Engineer: The target is a bacterial lipoprotein: MKLKLLASLAVACMTFGCATAQIKTNPASQFPLTVSEEKPAFLFPINLSHLGSGGDATLMGVTVTGGVINKFGKTVVSGQQLFDMVGNLSYELAESVQSQANSGKWEMSGSAEKTATDLSATMTTITGQLLDKKIVDKPITFKYIIALHSHGTSTMGGTMLEVTSWGGIYDAETKQILSYIESKDSYANKPEAVMAQLPSAYNGIIEKLIAGQAK

The starting minibinder is: DDEREREYKRLKRQFLMLYRLVKKSKGDDGEEYRMFRIALYELFRIFKHKFPDNADELEKYLR

In silico complex, binder last:
Amino acid sequence: MKLKLLASLAVACMTFGCATAQIKTNPASQFPLTVSEEKPAFLFPINLSHLGSGGDATLMGVTVTGGVINKFGKTVVSGQQLFDMVGNLSYELAESVQSQANSGKWEMSGSAEKTATDLSATMTTITGQLLDKKIVDKPITFKYIIALHSHGTSTMGGTMLEVTSWGGIYDAETKQILSYIESKDSYANKPEAVMAQLPSAYNGIIEKLIAGQAK
Amino acid sequence: DDEREREYKRLKRQFLMLYRLVKKSKGDDGEEYRMFRIALYELFRIFKHKFPDNADELEKYLR
Repeated sequence: MKLKLLASLAVACMTFGCATAQIKTNPASQFPLTVSEEKPAFLFPINLSHLGSGGDATLMGVTVTGGVINKFGKTVVSGQQLFDMVGNLSYELAESVQSQANSGKWEMSGSAEKTATDLSATMTTITGQLLDKKIVDKPITFKYIIALHSHGTSTMGGTMLEVTSWGGIYDAETKQILSYIESKDSYANKPEAVMAQLPSAYNGIIEKLIAGQAK
Repeated sequence: DDEREREYKRLKRQFLMLYRLVKKSKGDDGEEYRMFRIALYELFRIFKHKFPDNADELEKYLR
């Protein structure tokens, strides 16, 4: 009985390519989060330049955006077109969320307080740019802020691309970190395969963060 | 000016590459097709913003 259970877990892991996700959630928050047109989320630009032979960063970016629109509609707004403006802040936010969550903290305090201040100072400009670029059709006040960072490593003699991602959801109103993820995915190390699979992987990460569970 | 011409050629090449992925995915369950088609519209918006005088070249691929 114990051996059959262990064997079943091993087979399931191998079948799904050993994709793994570790979720941490703010104990003061209730999950799933309510993400809606009335309480929308902003997805900060993801730095896609570190994904090896996954293709051009612009192509990767529009496909990630296409995936977000297809899955979430207007409830999650992709900021990928703003990478040149706010990509550094996105990295800082993902790193701050990681640091706080790994320390068991759910607020942007100490060294992370500057990042939260910078975010607050920047959000009006971000909302203006989204309107100017016609990414949204009216002014939006975001309830949630999602920041992710990814890094790709060639594995299995270069035939696979292992993508490690981390980041989380920040509540712009309460100024609390709500959830944090570390996730690993593997793809065939070919541009078309990565472009086809990466949007689904990011959508899965976003869904886990909203749900507060890895499944 | 040379940088602008390189950017025009780069974005046009990327748009046509993405168009091929849209066509390639059309026979599937529709999710990949829908995602790539939305991505094609987003790339067109970027192209039109940067090269408004050339946008007509690519409009036929959105039909």

Every structure and every effect on binding here comes from computation, not from an experiment.

What do the binder edits L11V, L21M and E42L do together?

Analyst: Predicted affinity rises, making this the best design so far. Val11 loses leucine's marginal contact with target Thr58, and Met21 keeps target Glu192 but not Met195. Leu42, on the second helix, still meets target Val62 and Thr65, though not Ile69. Removing a charge beside valine may help, but no edit is isolated.

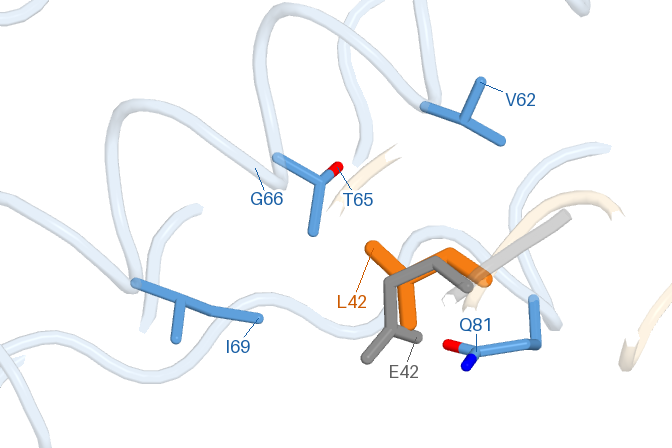
E42L near target Val62, Thr65 and Ile69, with the old side chain gray, the new one orange and target residues blue. In every panel, a dashed line is a polar contact in that particular model; the description keeps to bonds found in a majority of the models.

Engineer: What about L43M, next along that helix?

Analyst: Predicted affinity is essentially unchanged. Leucine only grazes target Thr58, Leu59 and Val62. Methionine settles against Leu59 and Val62 without evident benefit, so Leu43 stays.

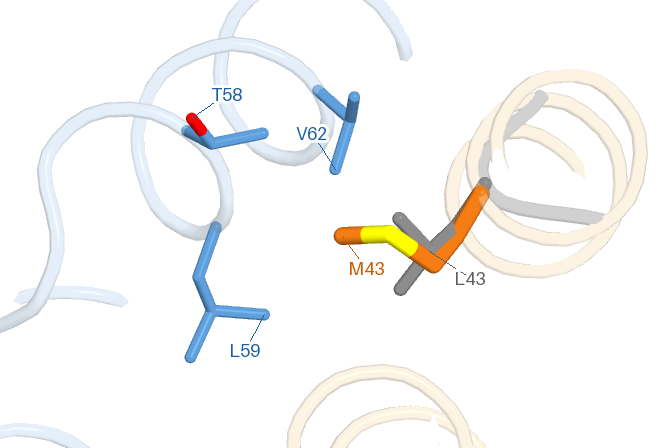
L43M near target Thr58, Leu59 and Val62, with the old binder overlaid on the new pose.

Engineer: And E31K, M35L and F36Y together?

Analyst: This is a far poorer predicted binder, with no reliable bound arrangement. Beforehand, the binder's Glu31 backbone hydrogen-bonds to target Asn70, Met35 lies against target Gly66, Gly67 and Pro199, and Phe36 against target Thr63 and Met195. Any of the edits could be responsible.

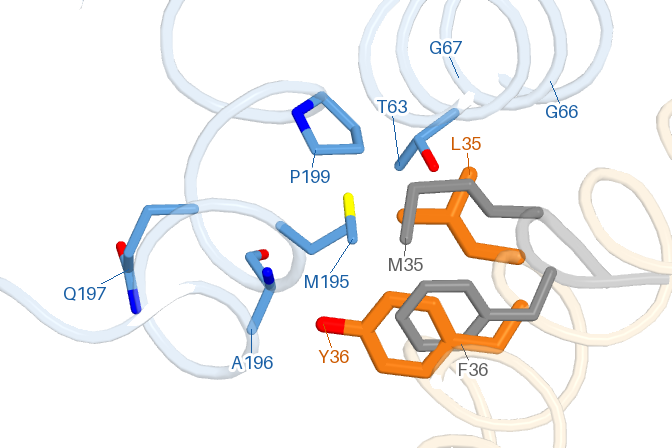
M35L and F36Y near target Thr63, Gly67, Met195 and Pro199.

Engineer: How does M21H, on the first helix, fare?

Analyst: It is expected to reduce affinity. Histidine keeps methionine's contact with target Glu192 and adds Met195, so the contacts don't explain the loss. A flexible, nonpolar chain may fit better than a polar ring.

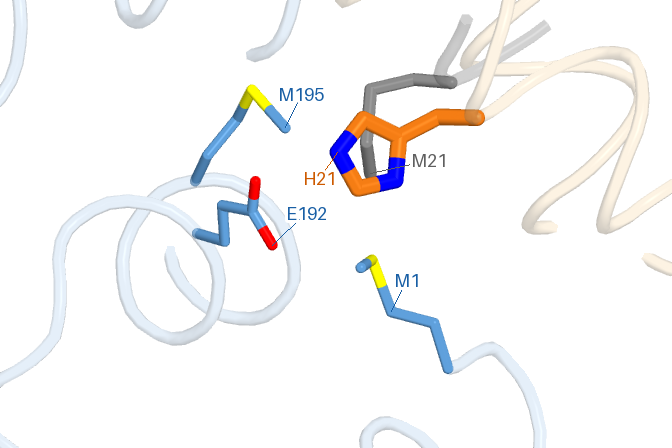
M21H near target Glu192 and Met195.

Engineer: What happens with M21R, D28Y and L43N?

Analyst: Predicted affinity falls sharply, and the binder's placement becomes uncertain. Arg21 could in principle pair with target Glu192, and binder Asp28 has no stable contact to lose. Asn43 may disturb a nonpolar spot near target Leu59 and Val62, but the effects can't be separated.

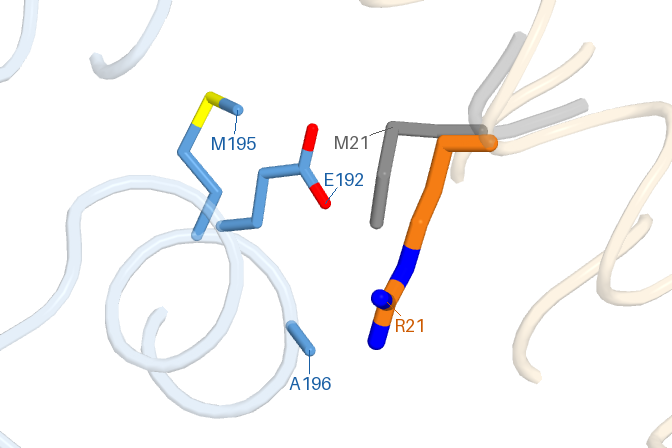
M21R near target Glu192, Met195 and Ala196.

Engineer: And Q14A, on the first helix?

Analyst: The predicted effect is neutral. Glutamine hydrogen-bonds to target Asp56, whereas alanine merely brushes Asp56 and Leu59. The bond seems dispensable, although new contacts elsewhere, such as binder Phe36 with target Ala196, may compensate. Gln14 stays.

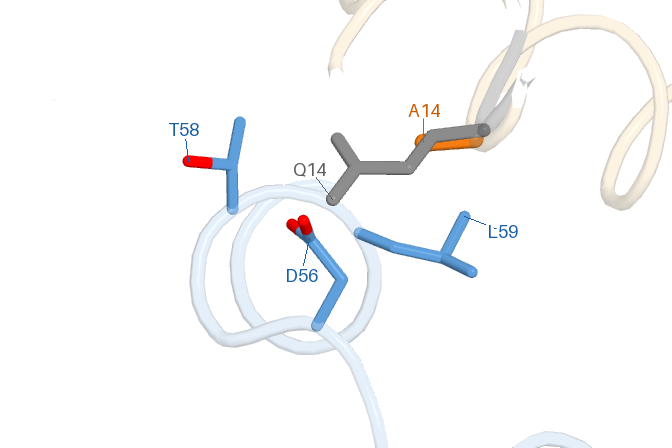
Q14A near target Asp56, Thr58 and Leu59.

Engineer: What about Q14K, M35L and L43I?

Analyst: This mutant is predicted to bind much more weakly, and no dependable complex emerges. Lys14 might have complemented target Asp56, and Ile43 is a modest change. M35L recurs in a large loss, so a branched chain may fit poorly over target Gly66 and Gly67, though that is unproven.

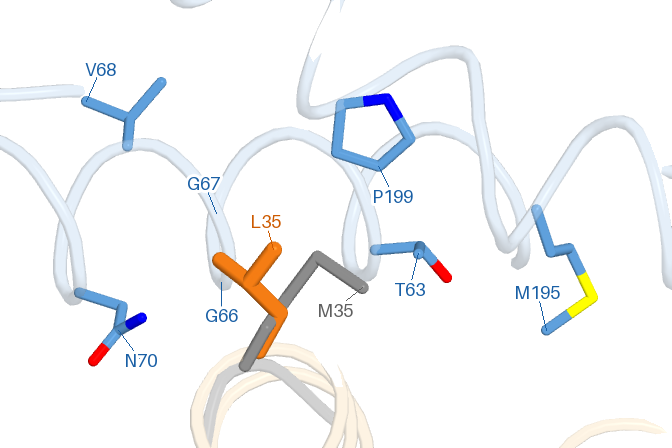
M35L near target Gly66, Gly67 and Pro199, with the mutant overlaid on the earlier pose.

Engineer: What does M35S do?

Analyst: It is expected to enhance affinity and joins the best design so far. Serine gives up methionine's packing on target Gly66, Gly67 and Pro199 and hydrogen-bonds to target Asn70, while binder Met21 reaches target Met195. Glycines leave the target's backbone exposed, so a small side chain may let the helices sit together more comfortably.

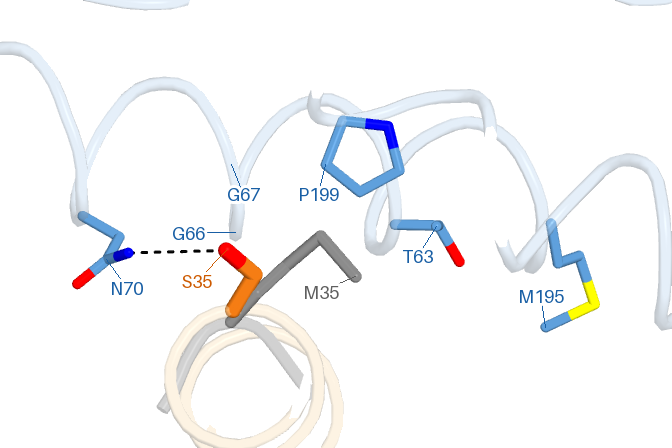
M35S near target Gly66, Gly67, Asn70 and Pro199.

Engineer: And L18Y, E31H and I38S?

Analyst: The predicted effect is strongly negative, with no trustworthy placement. Binder Glu31 is peripheral, but Leu18 rests on target Leu59, and Ile38 covers target Gly66, Ile69 and Asn70. Tyrosine may crowd the first site, or serine may leave the second uncovered.

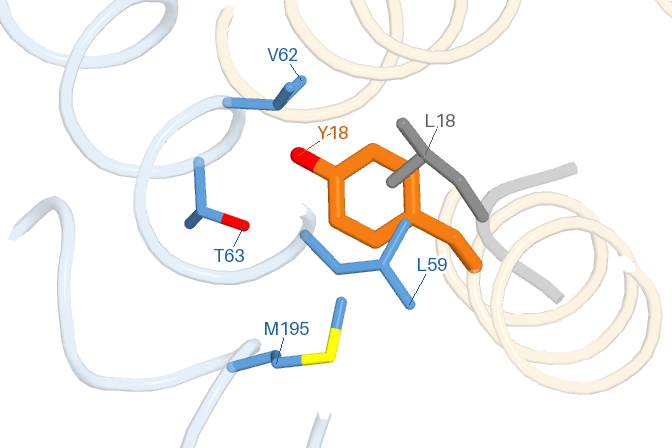
L18Y near target Leu59, Val62 and Thr63.

Engineer: How about E32L, on the second helix?

Analyst: This is a better predicted binder and becomes the best design so far. Glutamate hardly reaches target Ala196, while leucine packs against both Ala196 and Pro199, plausibly a better match for these nonpolar residues. Binder Ser35 loses its hydrogen bond to target Asn70, so that bond seems unnecessary.

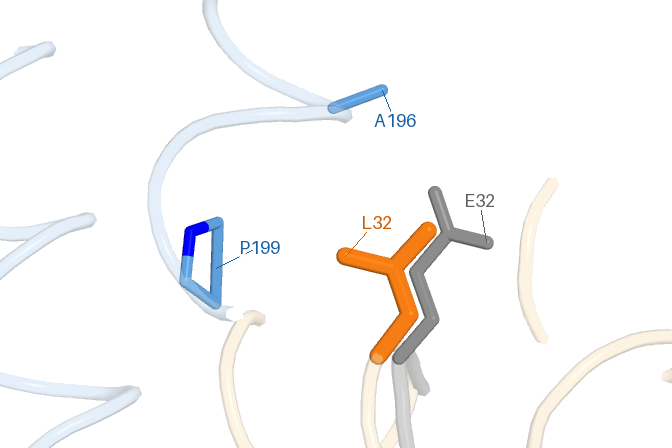
E32L near target Ala196 and Pro199.

Engineer: What follows from L42S?

Analyst: Predicted affinity falls. Leucine covers target Val62 and Thr65, whereas serine makes no lasting contact. Hydrogen bonds to target Asp56 and Asn70 return elsewhere without making up the loss, which suggests nonpolar coverage matters more.

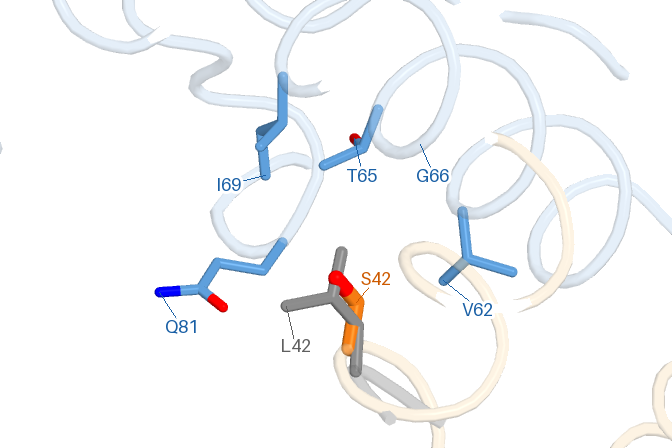
L42S near target Val62, Thr65 and Ile69.

Engineer: And Q14M, S25T and K60P?

Analyst: Predicted affinity holds about level, so none is kept. Met14 adds target Thr58 to glutamine's contacts with Asp56 and Leu59. Binder positions 25 and 60, on the first and third helices, have no persistent target contact before or after.

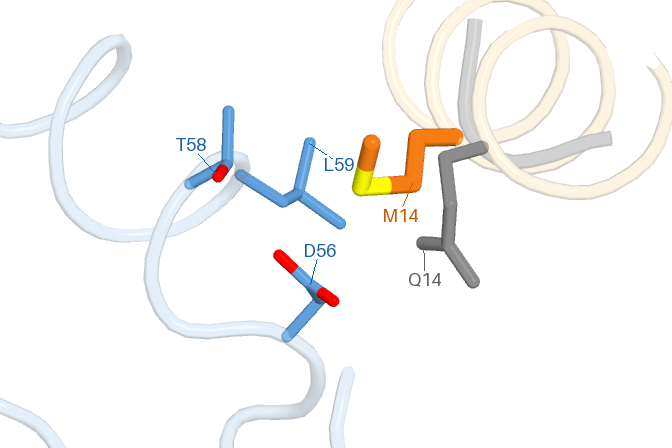
Q14M near target Asp56, Thr58 and Leu59.

Engineer: What about L18Y, A39M and L42H?

Analyst: The mutant is a much poorer predicted binder and has no convincing docked position. Binder Ala39 and Leu42 both sit against target Val62, where a longer chain or polar ring may not fit. L18Y, beside target Leu59, is again a suspect.

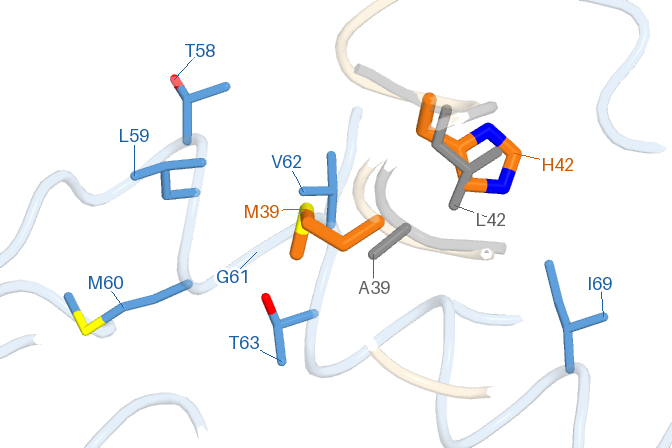
A39M and L42H near target Leu59, Val62 and Thr63, with the mutant overlaid on the earlier pose.

Engineer: What does F36Y do on its own?

Analyst: It is predicted to bind more weakly. Phenylalanine packs against target Thr63, Met195 and Ala196. Tyrosine keeps Thr63 and hydrogen-bonds to the Ala196 backbone, but loses the other packing. Accommodating the hydroxyl apparently costs more than the bond returns.

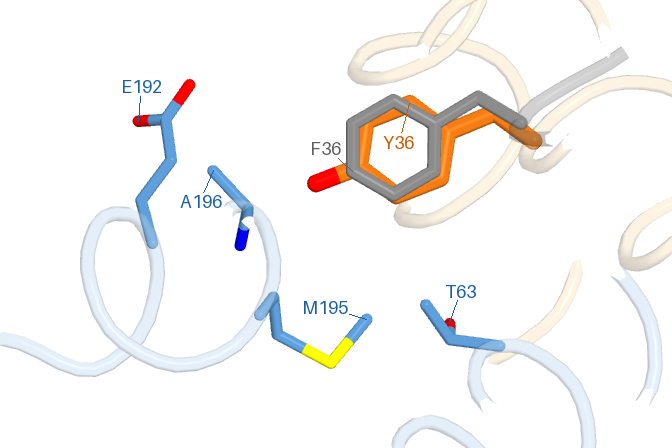
F36Y near target Thr63, Met195 and Ala196.

Engineer: And Q14L, E31V and L32E?

Analyst: The predicted effect is negative. Leu14 keeps glutamine's contacts with target Asp56 and Leu59, and Val31 remains marginal near target Asn70. Glu32 surrenders leucine's packing on target Ala196 and Pro199. That reverses an earlier single-edit gain, making it the likeliest cause.

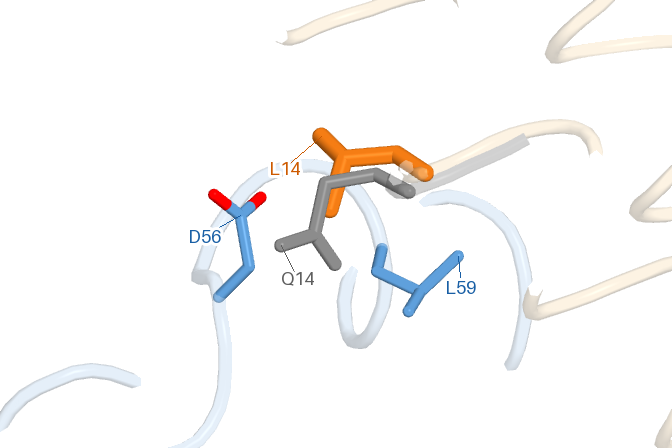
Q14L near target Asp56 and Leu59.

Engineer: How do Q14E, L18V and A39F fare?

Analyst: They are expected to reduce affinity greatly, leaving the binding mode unresolved. Glu14 could repel target Asp56, Val18 could fall short of target Leu59, and Phe39 could collide with target Val62, where alanine fits. Their separate effects are unknown.

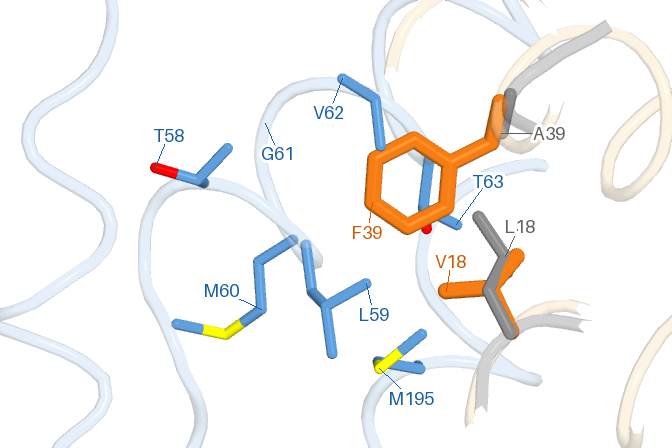
A39F and L18V near target Leu59, Val62 and Thr63, with the mutant overlaid on the earlier pose.

Engineer: What about F36Q?

Analyst: Predicted affinity falls. Glutamine loses the ring's packing on target Thr63 and Met195 and only skims Ala196, while binder Leu32 loses target Pro199. As with tyrosine, a polar group seems ill suited to this patch.

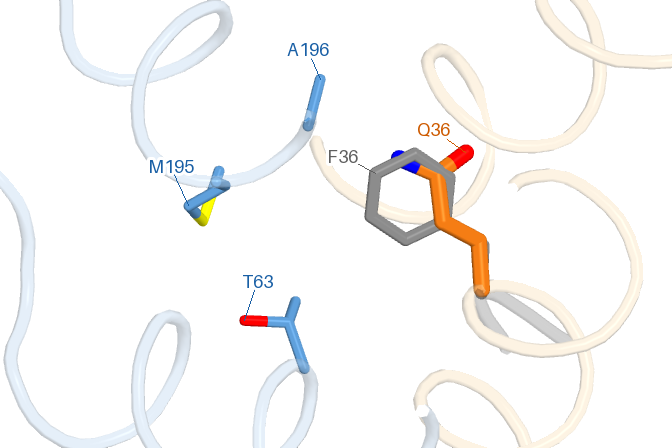
F36Q near target Thr63, Met195 and Ala196.

Engineer: And M17L, on the first helix?

Analyst: There is no clear change in predicted affinity. Leucine contacts target Leu59 and Glu192 more firmly than methionine does, but without apparent gain, so Met17 stays.

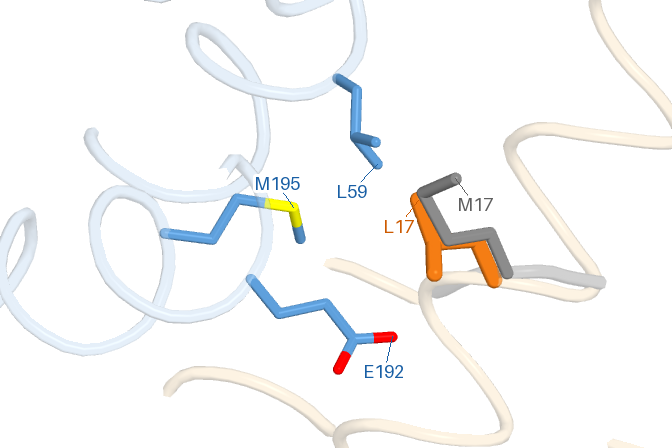
M17L near target Leu59, Glu192 and Met195.

Engineer: Which design is best overall?

Analyst: The one carrying L11V, L21M, E32L, M35S and E42L, a far better predicted binder than the start: DDEREREYKRVKRQFLMLYRMVKKSKGDDGELYRSFRIALYLLFRIFKHKFPDNADELEKYLR

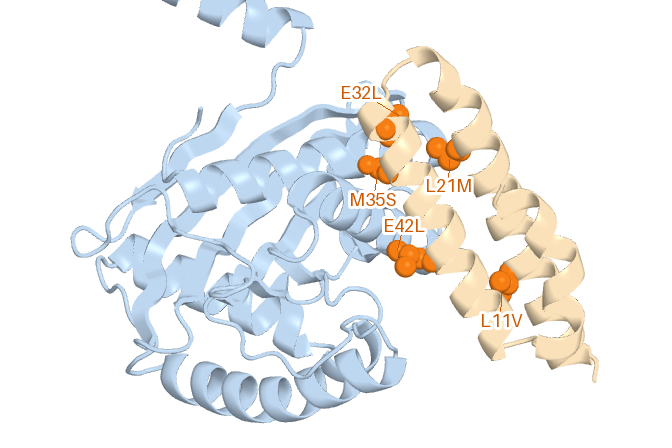
The final complex, with the target pale blue, the binder pale orange and side chains that differ from the start as orange spheres.

Engineer: What does this target want from a binder?

Analyst: The predictions favor nonpolar side chains of the right size, mainly on the binder's second helix. Single edits support Leu32 against target Ala196 and Pro199, Phe36 against target Thr63, Met195 and Ala196, and Leu42 against target Val62 and Thr65. They also favor small Ser35 near the target's glycines and Pro199, and first-helix Met21 over histidine beside target Glu192 and Met195.

Binder Leu18, Ala39 and Ile38 cover target Leu59, Val62 and Ile69 respectively. They look worth keeping, though they change only in combined mutants. Binder Lys24 forms a salt bridge with target Glu192, while Arg34 and Arg45 hydrogen-bond to target Asn70 and the Lys133 backbone, but their importance is untested.

Binder positions 14, 17 and 43 tolerate some edits without predicted gain. The predictions argue against polar replacements at 32, 36 and 42, even when hydrogen bonds appear in exchange, and more tentatively against leucine at 35 or extra bulk at 18 and 39.